# A two-helix minibinder on a bacterial mobilisation domain

The target is a bacterial mobilisation domain-containing protein from Hyphomicrobiales, and the sequence used here may be one domain of it. Proteins of this family take part in the transfer of mobile DNA between cells.

Target sequence: MKHLSTHIDDRLAVDGPSPEQTPTLPDPAERILHLSLRLWASEAAAVRRAAAARGVKPAQWLRSVVRVRLGAGTQYSASELHELRALTNQVRRIGVNLNQLARAAHEARLEQVPFAVDTRVLATACGEVERILAALHSMARGNVRFWEGLADGE

The binder is an 88-residue minibinder with two helices and an arginine-rich C-terminal tail.

Starting binder sequence: MSDKERKLYLEILKIAIEYAERALEVLEELNELSKKGGADPDEIEELLKKLLKYMRRVFEAMDELEDMIDEDNDDDFFRRRRRRRRRR

Co-folded model of the target and the binder:
Amino acid sequence: MKHLSTHIDDRLAVDGPSPEQTPTLPDPAERILHLSLRLWASEAAAVRRAAAARGVKPAQWLRSVVRVRLGAGTQYSASELHELRALTNQVRRIGVNLNQLARAAHEARLEQVPFAVDTRVLATACGEVERILAALHSMARGNVRFWEGLADGE
Amino acid sequence: MSDKERKLYLEILKIAIEYAERALEVLEELNELSKKGGADPDEIEELLKKLLKYMRRVFEAMDELEDMIDEDNDDDFFRRRRRRRRRR
Repeated sequence: MKHLSTHIDDRLAVDGPSPEQTPTLPDPAERILHLSLRLWASEAAAVRRAAAARGVKPAQWLRSVVRVRLGAGTQYSASELHELRALTNQVRRIGVNLNQLARAAHEARLEQVPFAVDTRVLATACGEVERILAALHSMARGNVRFWEGLADGE
Repeated sequence: MSDKERKLYLEILKIAIEYAERALEVLEELNELSKKGGADPDEIEELLKKLLKYMRRVFEAMDELEDMIDEDNDDDFFRRRRRRRRRR
């Protein structure tokens, strides 16, 4: 029941769906081609490393490369979604803790008693927000730029 | 995800970054007030409310990013689940 931004699909800046969307996949019933590939050992190692860097299996990585080359746009792995969800949960936990602190400050003000925020709590919150910020920057640089490189027509 | 959708994703990510930076600035102000001692309780409460507002906006932006990825992976091509029916 989060009721996030419902700016009516503001993320596309268009009204309503476009029937010209690039091919999206993947109805499993539509997977009708099976291929086997033999790769040189160095190629196989490179594929394994690339897949591991994205947190996916090699076959999944290769399908993503194919989809990008066929114009399906940027692909996001299950691992990247998992990390985004974990980060979102961390943000929510920080908010709960800060709300408790704000309530305590409000109560102290109403009772006209002194209130001081523990500097350890503030330092912890700073560290958490700094980690979130670093992760968001990494997402902005790594995920999109990597897939854009593949789409440049190599 | 189309080029327009990727651009929107990056914009929302930029929004999350901007509010996280603002939240950090408020945290730094709170930390300085706490070091001085004798800080005005009204000022502390105001800064905490501001911090909560910024953190809520970070959360909302990130939740939107999740929804964009879920729609892309969810194969709900003909039927936007947006504004999906997570109500209860």

Everything below is computed, not measured: the structures are models, and binding effects were predicted by judging those modeled interfaces.

## The site and how the starting design met it

The target surface is mostly helical, with one short loop. Its middle is greasy, built from residues such as Leu98, Leu101, Ala102, Leu122, Cys126, Val129 and Leu133. Polar and charged residues surround this strip, notably Arg85, Thr88, His106 and Arg109.

In the starting design, binder helix 1 laid Leu13, Ile17, Leu24 and Leu27 along the target's Cys126 to Ala140 stretch. Binder helix 2 placed Leu48, Leu51, Leu52, Val58, Phe59 and Met62 against the stretch from Leu84 to Ala102. At one end of helix 2, Asp42 and Glu45 formed salt bridges with target Arg109, and Glu45 also hydrogen-bonded to His106. Toward the other end, Glu66 hydrogen-bonded to Thr88 and Asp70 paired with Arg85. This design was the first reference.

## The Arg109 corner and the neighboring alanine groove

The first variant was R6Q/E45D, with one substitution near the start of helix 1 and one in helix 2. Under R6Q/E45D, predicted affinity for the target held steady. Arg6 had made only marginal contact with target Thr74, and Gln6 rested on it more firmly. Asp45 kept the salt bridge with Arg109 but lost the hydrogen bond to His106. Retaining the negative charge opposite Arg109 may be why little changed. The reference remained the starting design.

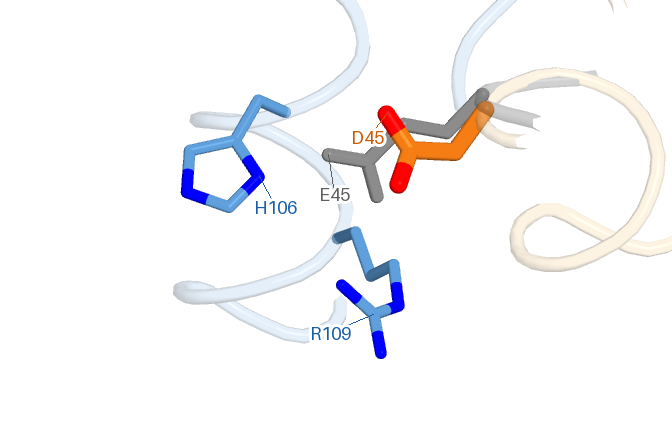
Close-up of E45D, with target residues His106 and Arg109 drawn, the old side chain in gray, the new one in orange and the target's residues in blue. These views use one predicted model apiece and draw its polar contacts as dashes; some don't hold up in repeat predictions, and the text doesn't count them.

The next substitution was L48F, in the middle of helix 2. What was modeled in this case was a phenylalanine in place of leucine, and it appeared to enhance binding to the target. Leu48 had touched Leu101 and Ala102; Phe48 kept both and added Ala105 and Phe115. The likely reason is size, since a larger aromatic side chain can cover more of this nonpolar surface. Elsewhere, binder Asn31 took over the contact with Leu122 that Leu30 had made. L48F was carried forward into the new reference.

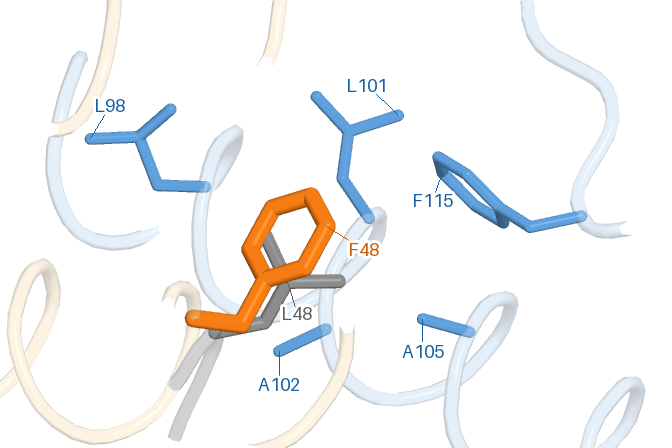
Close-up of L48F, with target residues Leu98, Leu101, Ala102, Ala105 and Phe115 drawn.

## The Leu122 edge and the Val91 face

N31I lies toward the end of helix 1. For the N31I variant, binding to the target probably persisted unchanged. Both Asn31 and Ile31 sat against Leu122 and reached nothing further. Isoleucine is the more hydrophobic of the two, but with no new partner to cover it perhaps had little to add. The reference stayed as it was.

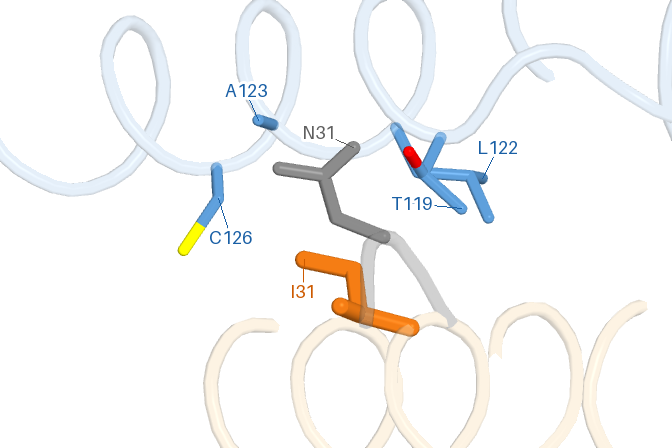
Close-up of N31I, with target residues Thr119, Leu122, Ala123 and Cys126 drawn.

F59H changed an aromatic residue on helix 2. Following F59H, the binder was expected to bind the target as tightly as the reference. Phe59 had covered Thr88, Val91 and Arg92, while His59 kept Val91 and Arg92 and let go of Thr88. Histidine is smaller but still aromatic, which may be enough for this patch. Binder Leu65 also picked up a contact with Leu84. The substitution was not carried forward.

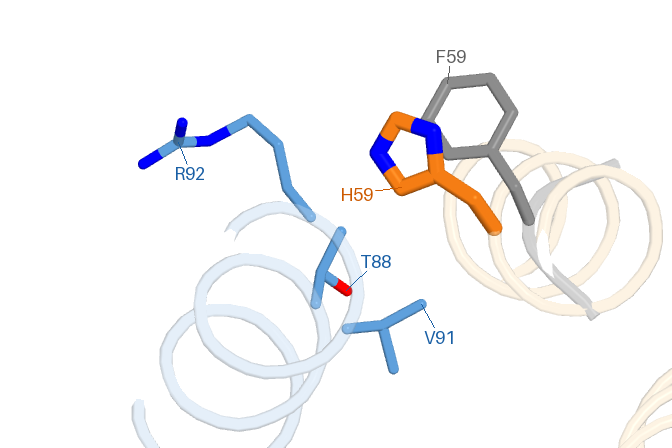
Close-up of F59H, with target residues Thr88, Val91 and Arg92 drawn.

## The C-terminal tail

R80F sits in the loop after helix 2. The R80F variant was predicted to bind the target about as well as the reference. Neither Arg80 nor Phe80 had a steady contact with the target, so a small effect is unsurprising. The only recorded difference was Leu65 reaching Leu84. The reference was retained.

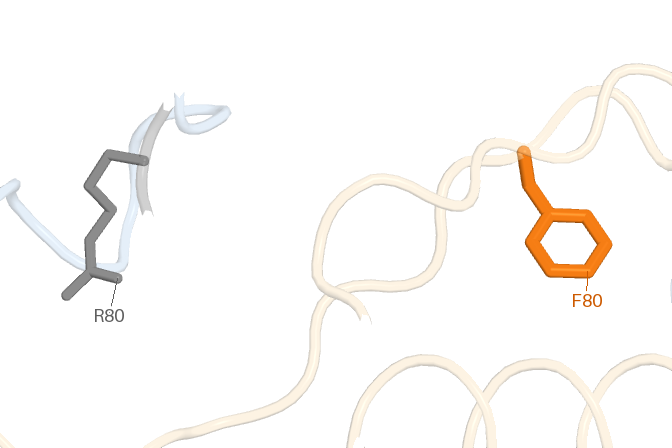
Close-up of R80F, where no target residue is close enough to be drawn.

F78H lies two residues earlier in the same loop. Predicted affinity class for F78H: unaltered. Here too, neither the old side chain nor the new one held the target steadily, and no other contact changed. A position this far from the surface probably has little leverage. The reference did not change.

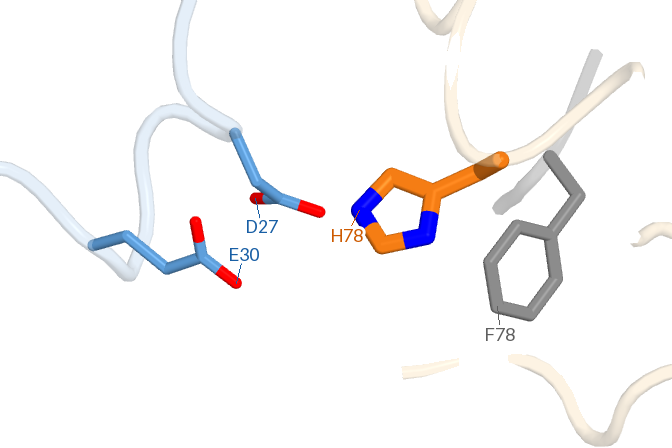
Close-up of F78H, with target residues Asp27 and Glu30 drawn.

## Arg109 again, then back to the tail

E45L put a nonpolar side chain where the reference had an acid. Under E45L, predicted affinity for the target went down. Glu45 had hydrogen-bonded to His106 and formed a salt bridge with Arg109. Leu45 still lay against both and added Ala105, but it could make neither polar interaction. Losing the charge opposite Arg109 is the plausible cause, even though Leu30, Phe48 and Leu65 each gained a contact elsewhere. The substitution was dropped.

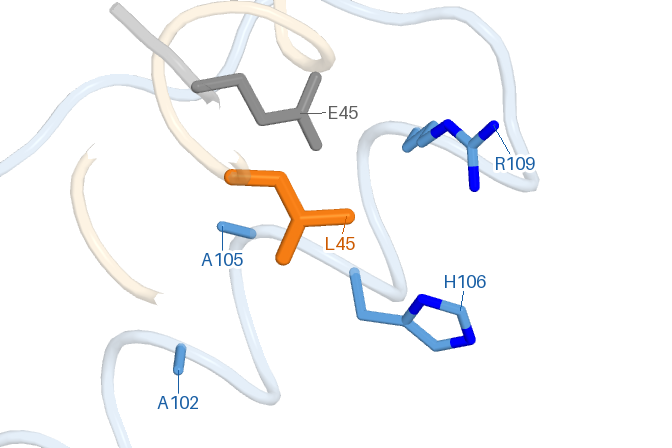
Close-up of E45L, with target residues Ala102, Ala105, His106 and Arg109 drawn.

F78E returned to the tail with a negative charge. What was modeled in this case appeared to leave binding to the target unaffected. Glu78 came only marginally near target Arg31. The charges are opposite, but no steady salt bridge formed, which may explain the small effect. Leu65 gained Leu84 while Met55 lost Val129. The reference stood.

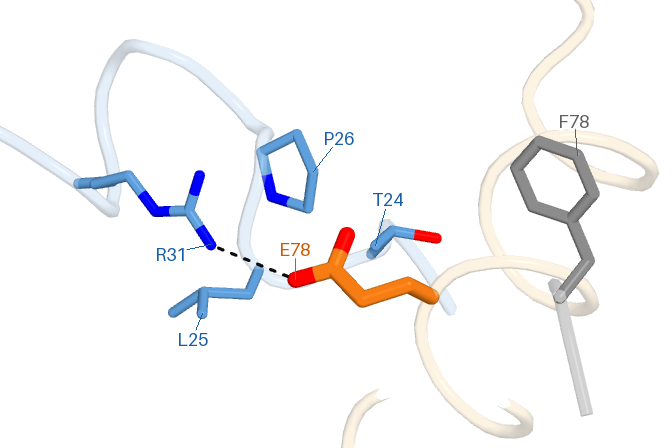
Close-up of F78E, with target residues Thr24, Leu25, Pro26 and Arg31 drawn.

N73F is at the far end of helix 2. For the N73F variant, binding to the target probably persisted unchanged. Asn73 had grazed Tyr76 and Ser77, whereas Phe73 lay against Gln60. A polar glutamine offers an aromatic ring little hydrophobic reward, so the exchange may have been roughly even. The substitution was not kept.

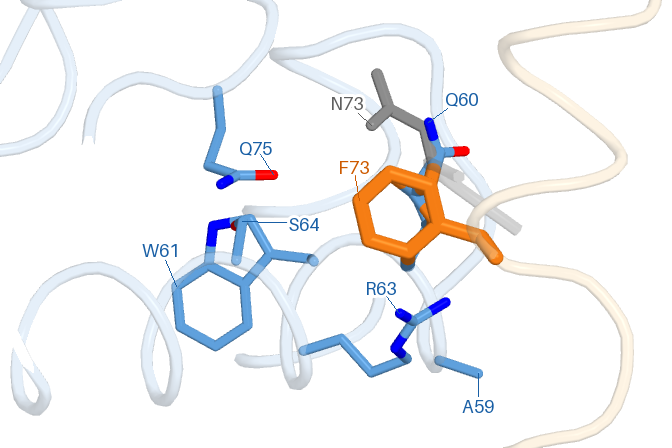
Close-up of N73F, with target residues Ala59, Gln60, Trp61, Arg63, Ser64 and Gln75 drawn.

## Both ends of helix 2: Arg109 and Glu80

E45D/I69L paired a shorter acid at position 45 with a reshaped aliphatic side chain at position 69. Following E45D/I69L, the binder was expected to bind the target more tightly than the reference. Asp45 kept every interaction of Glu45, including the hydrogen bond to His106 and the salt bridge with Arg109. Leu69 touched Glu80 and Leu81, giving up Tyr76 and Leu84. On helix 1, Tyr9 moved from Tyr76 to Glu80 and hydrogen-bonded to it, and Leu10 gained Ala140. That new polar contact may have helped, but the two substitutions came together and the credit cannot be divided. Both were carried forward, joining L48F in the new reference.

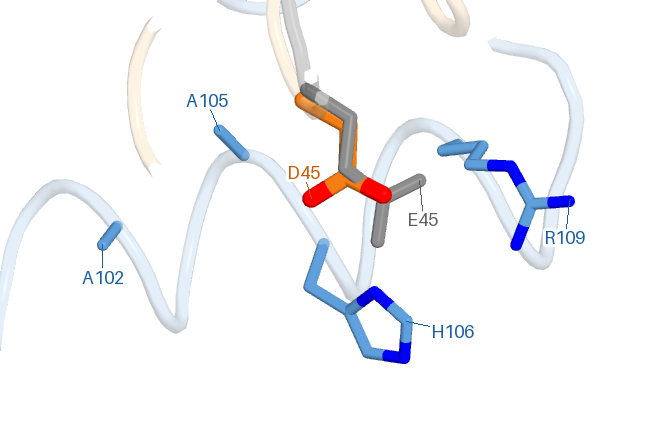
Close-up of E45D, with target residues Ala102, Ala105, His106 and Arg109 drawn.

## The Leu84 to Ala102 stretch

L65A/R86P combined a truncation on helix 2 with a tail substitution. The L65A/R86P variant was predicted to bind the target about as well as the reference. Leu65 had rested on Leu84, which the shorter Ala65 scarcely reached; position 86 had no steady contact before or after. New contacts from Lys35 to Thr119 and from Met55 to Leu98 may have offset the loss. The reference was unchanged.

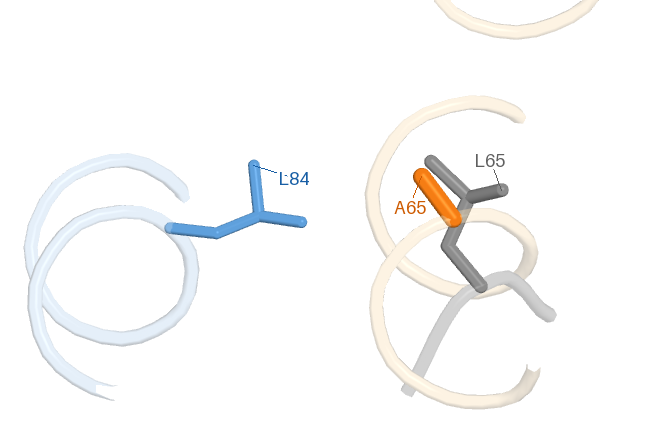
Close-up of L65A, with target residue Leu84 drawn.

A20G/F59H touched both helices. Predicted affinity class for A20G/F59H: unaltered. Position 20 made only marginal contacts with either residue. His59 kept Val91 but lost Thr88. Binder Glu21 gained a hydrogen bond to His137, and Asp72 one to Ser77, which may have balanced the smaller ring. Neither substitution was retained.

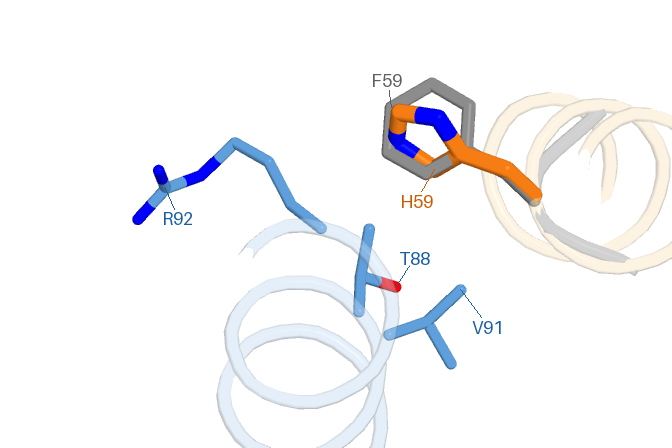
Close-up of F59H in the A20G/F59H variant, with target residues Thr88, Val91 and Arg92 drawn.

L52M/E66A changed two further helix 2 positions. Under L52M/E66A, predicted affinity for the target held steady. Met52 kept Leu98, Asn99 and Ala102 and added Gly95. Ala66 held only Leu84, losing Leu81, Arg85 and the hydrogen bond to Thr88. Extra nonpolar contact from Met52 may have covered for that loss, though the pair cannot be separated. The reference stayed.

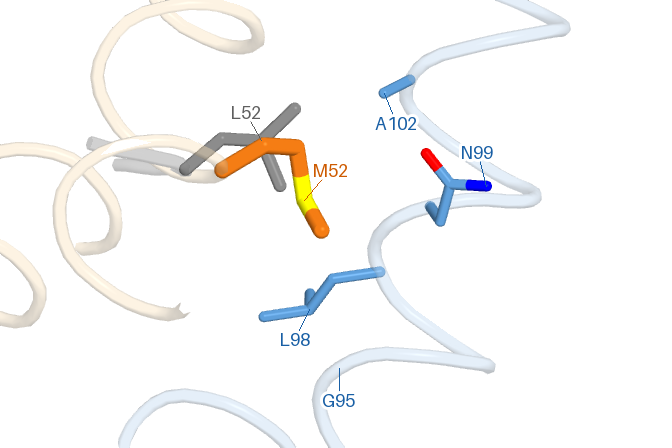
Close-up of L52M, with target residues Gly95, Leu98, Asn99 and Ala102 drawn.

F59H/R86P brought histidine back alongside the tail proline. What was modeled in this case appeared to leave binding to the target unaffected. His59 again kept Val91 without Thr88, position 86 again touched nothing steadily, and Arg6 gained a hydrogen bond to Ser77. The retained aromatic contact with Val91 may be what matters at position 59. Neither change was adopted.

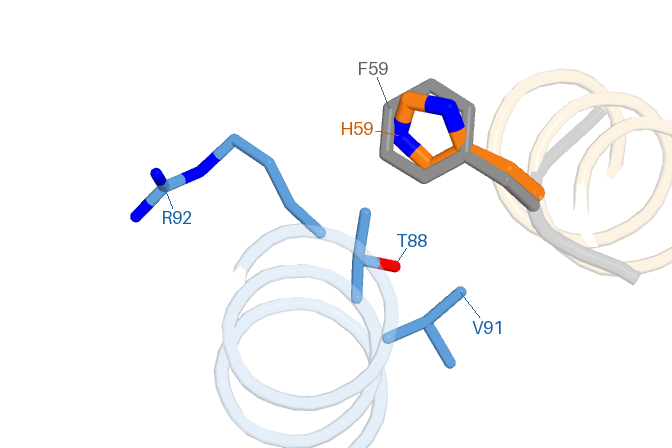
Close-up of F59H in the F59H/R86P variant, with target residues Thr88, Val91 and Arg92 drawn.

## The Cys126 groove, the Phe115 loop and the Ala140 end

L27I is a subtle change in the middle of helix 1. For the L27I variant, binding to the target probably deteriorated. Both side chains met the same three residues, Ala125, Cys126 and Val129, and Leu30 even gained Leu122. The contacts therefore do not explain the result; the different shape of isoleucine, branched closer to the backbone, is only a possible cause. Leu27 was kept.

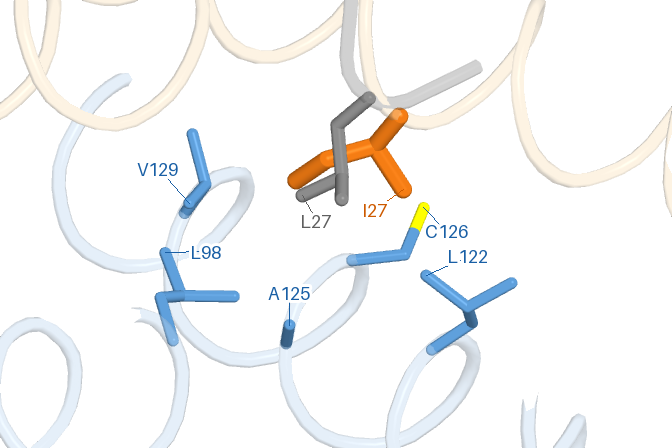
Close-up of L27I, with target residues Leu98, Leu122, Ala125, Cys126 and Val129 drawn.

P41I/L52M acted at the start and middle of helix 2. Following P41I/L52M, the binder was expected to bind the target as tightly as the reference. Pro41 had touched Arg109, and Ile41 added Ala108 and Phe115. Met52 matched the contacts of Leu52. Binder Lys49, however, now sat near Arg109, and repulsion between the two positive charges may have cancelled the gain. The reference held.

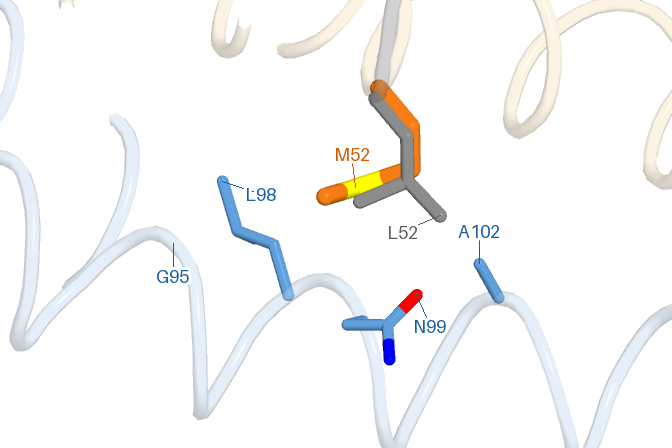
Close-up of L52M in the P41I/L52M variant, with target residues Gly95, Leu98, Asn99 and Ala102 drawn.

L10M lies near the start of helix 1. The L10M variant was predicted to bind the target about as well as the reference. Leu10 had covered Ala140 and Val144, and Met10 kept only Ala140. Both side chains are nonpolar and of similar size, which may be why the loss mattered little. Leu10 stayed.

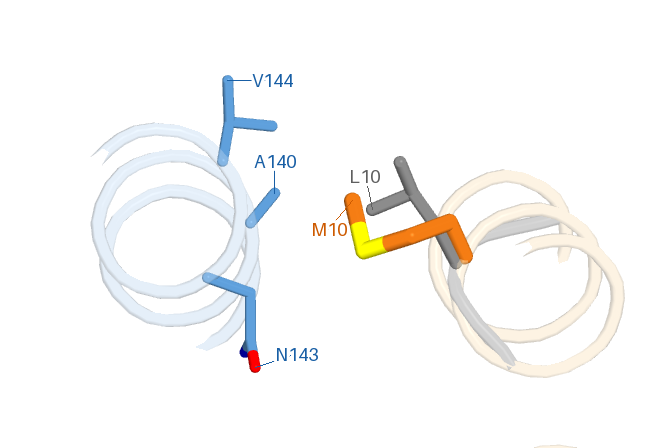
Close-up of L10M, with target residues Ala140, Asn143 and Val144 drawn.

The overall best design was therefore the starting binder with L48F, E45D and I69L, predicted to bind better than the start.

Final binder sequence: MSDKERKLYLEILKIAIEYAERALEVLEELNELSKKGGADPDEIDELFKKLLKYMRRVFEAMDELEDMLDEDNDDDFFRRRRRRRRRR

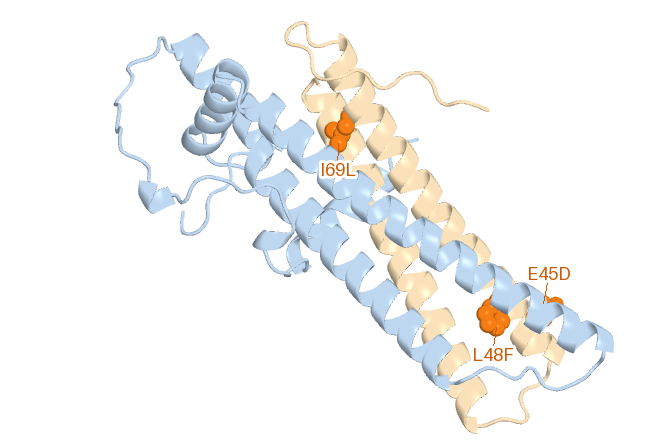
The whole final complex, with the target in pale blue, the binder in pale orange and the side chains that differ from the start as orange spheres.

## What this target wants from a binder

The predictions favor a nonpolar core flanked by well-placed acids. Position 48 offers the clearest lesson: a large aromatic side chain over Leu101, Ala102, Ala105 and Phe115 was favored over leucine, and the substitution was tested alone. Position 45 should stay acidic, because leucine there was predicted to weaken binding. Aspartate is acceptable, but whether it beats glutamate is unresolved, since it was always tested alongside another change. Leucine at position 69 shares that doubt, having improved the prediction only together with E45D.

On helix 1, leucine at position 27 is worth protecting, even against so close a relative as isoleucine. Position 59 tolerated histidine in three variants, and positions 10 and 31 tolerated the single substitutions tried. Positions 52, 65 and 66 also seemed forgiving, though only in combinations that could hide opposing effects. Tail positions 78 and 80 offered no predicted gain, so design effort is better spent on the helices. The main thing to avoid is removing negative charge opposite Arg109; placing a positive charge beside it is also a reasonable, though less tested, concern.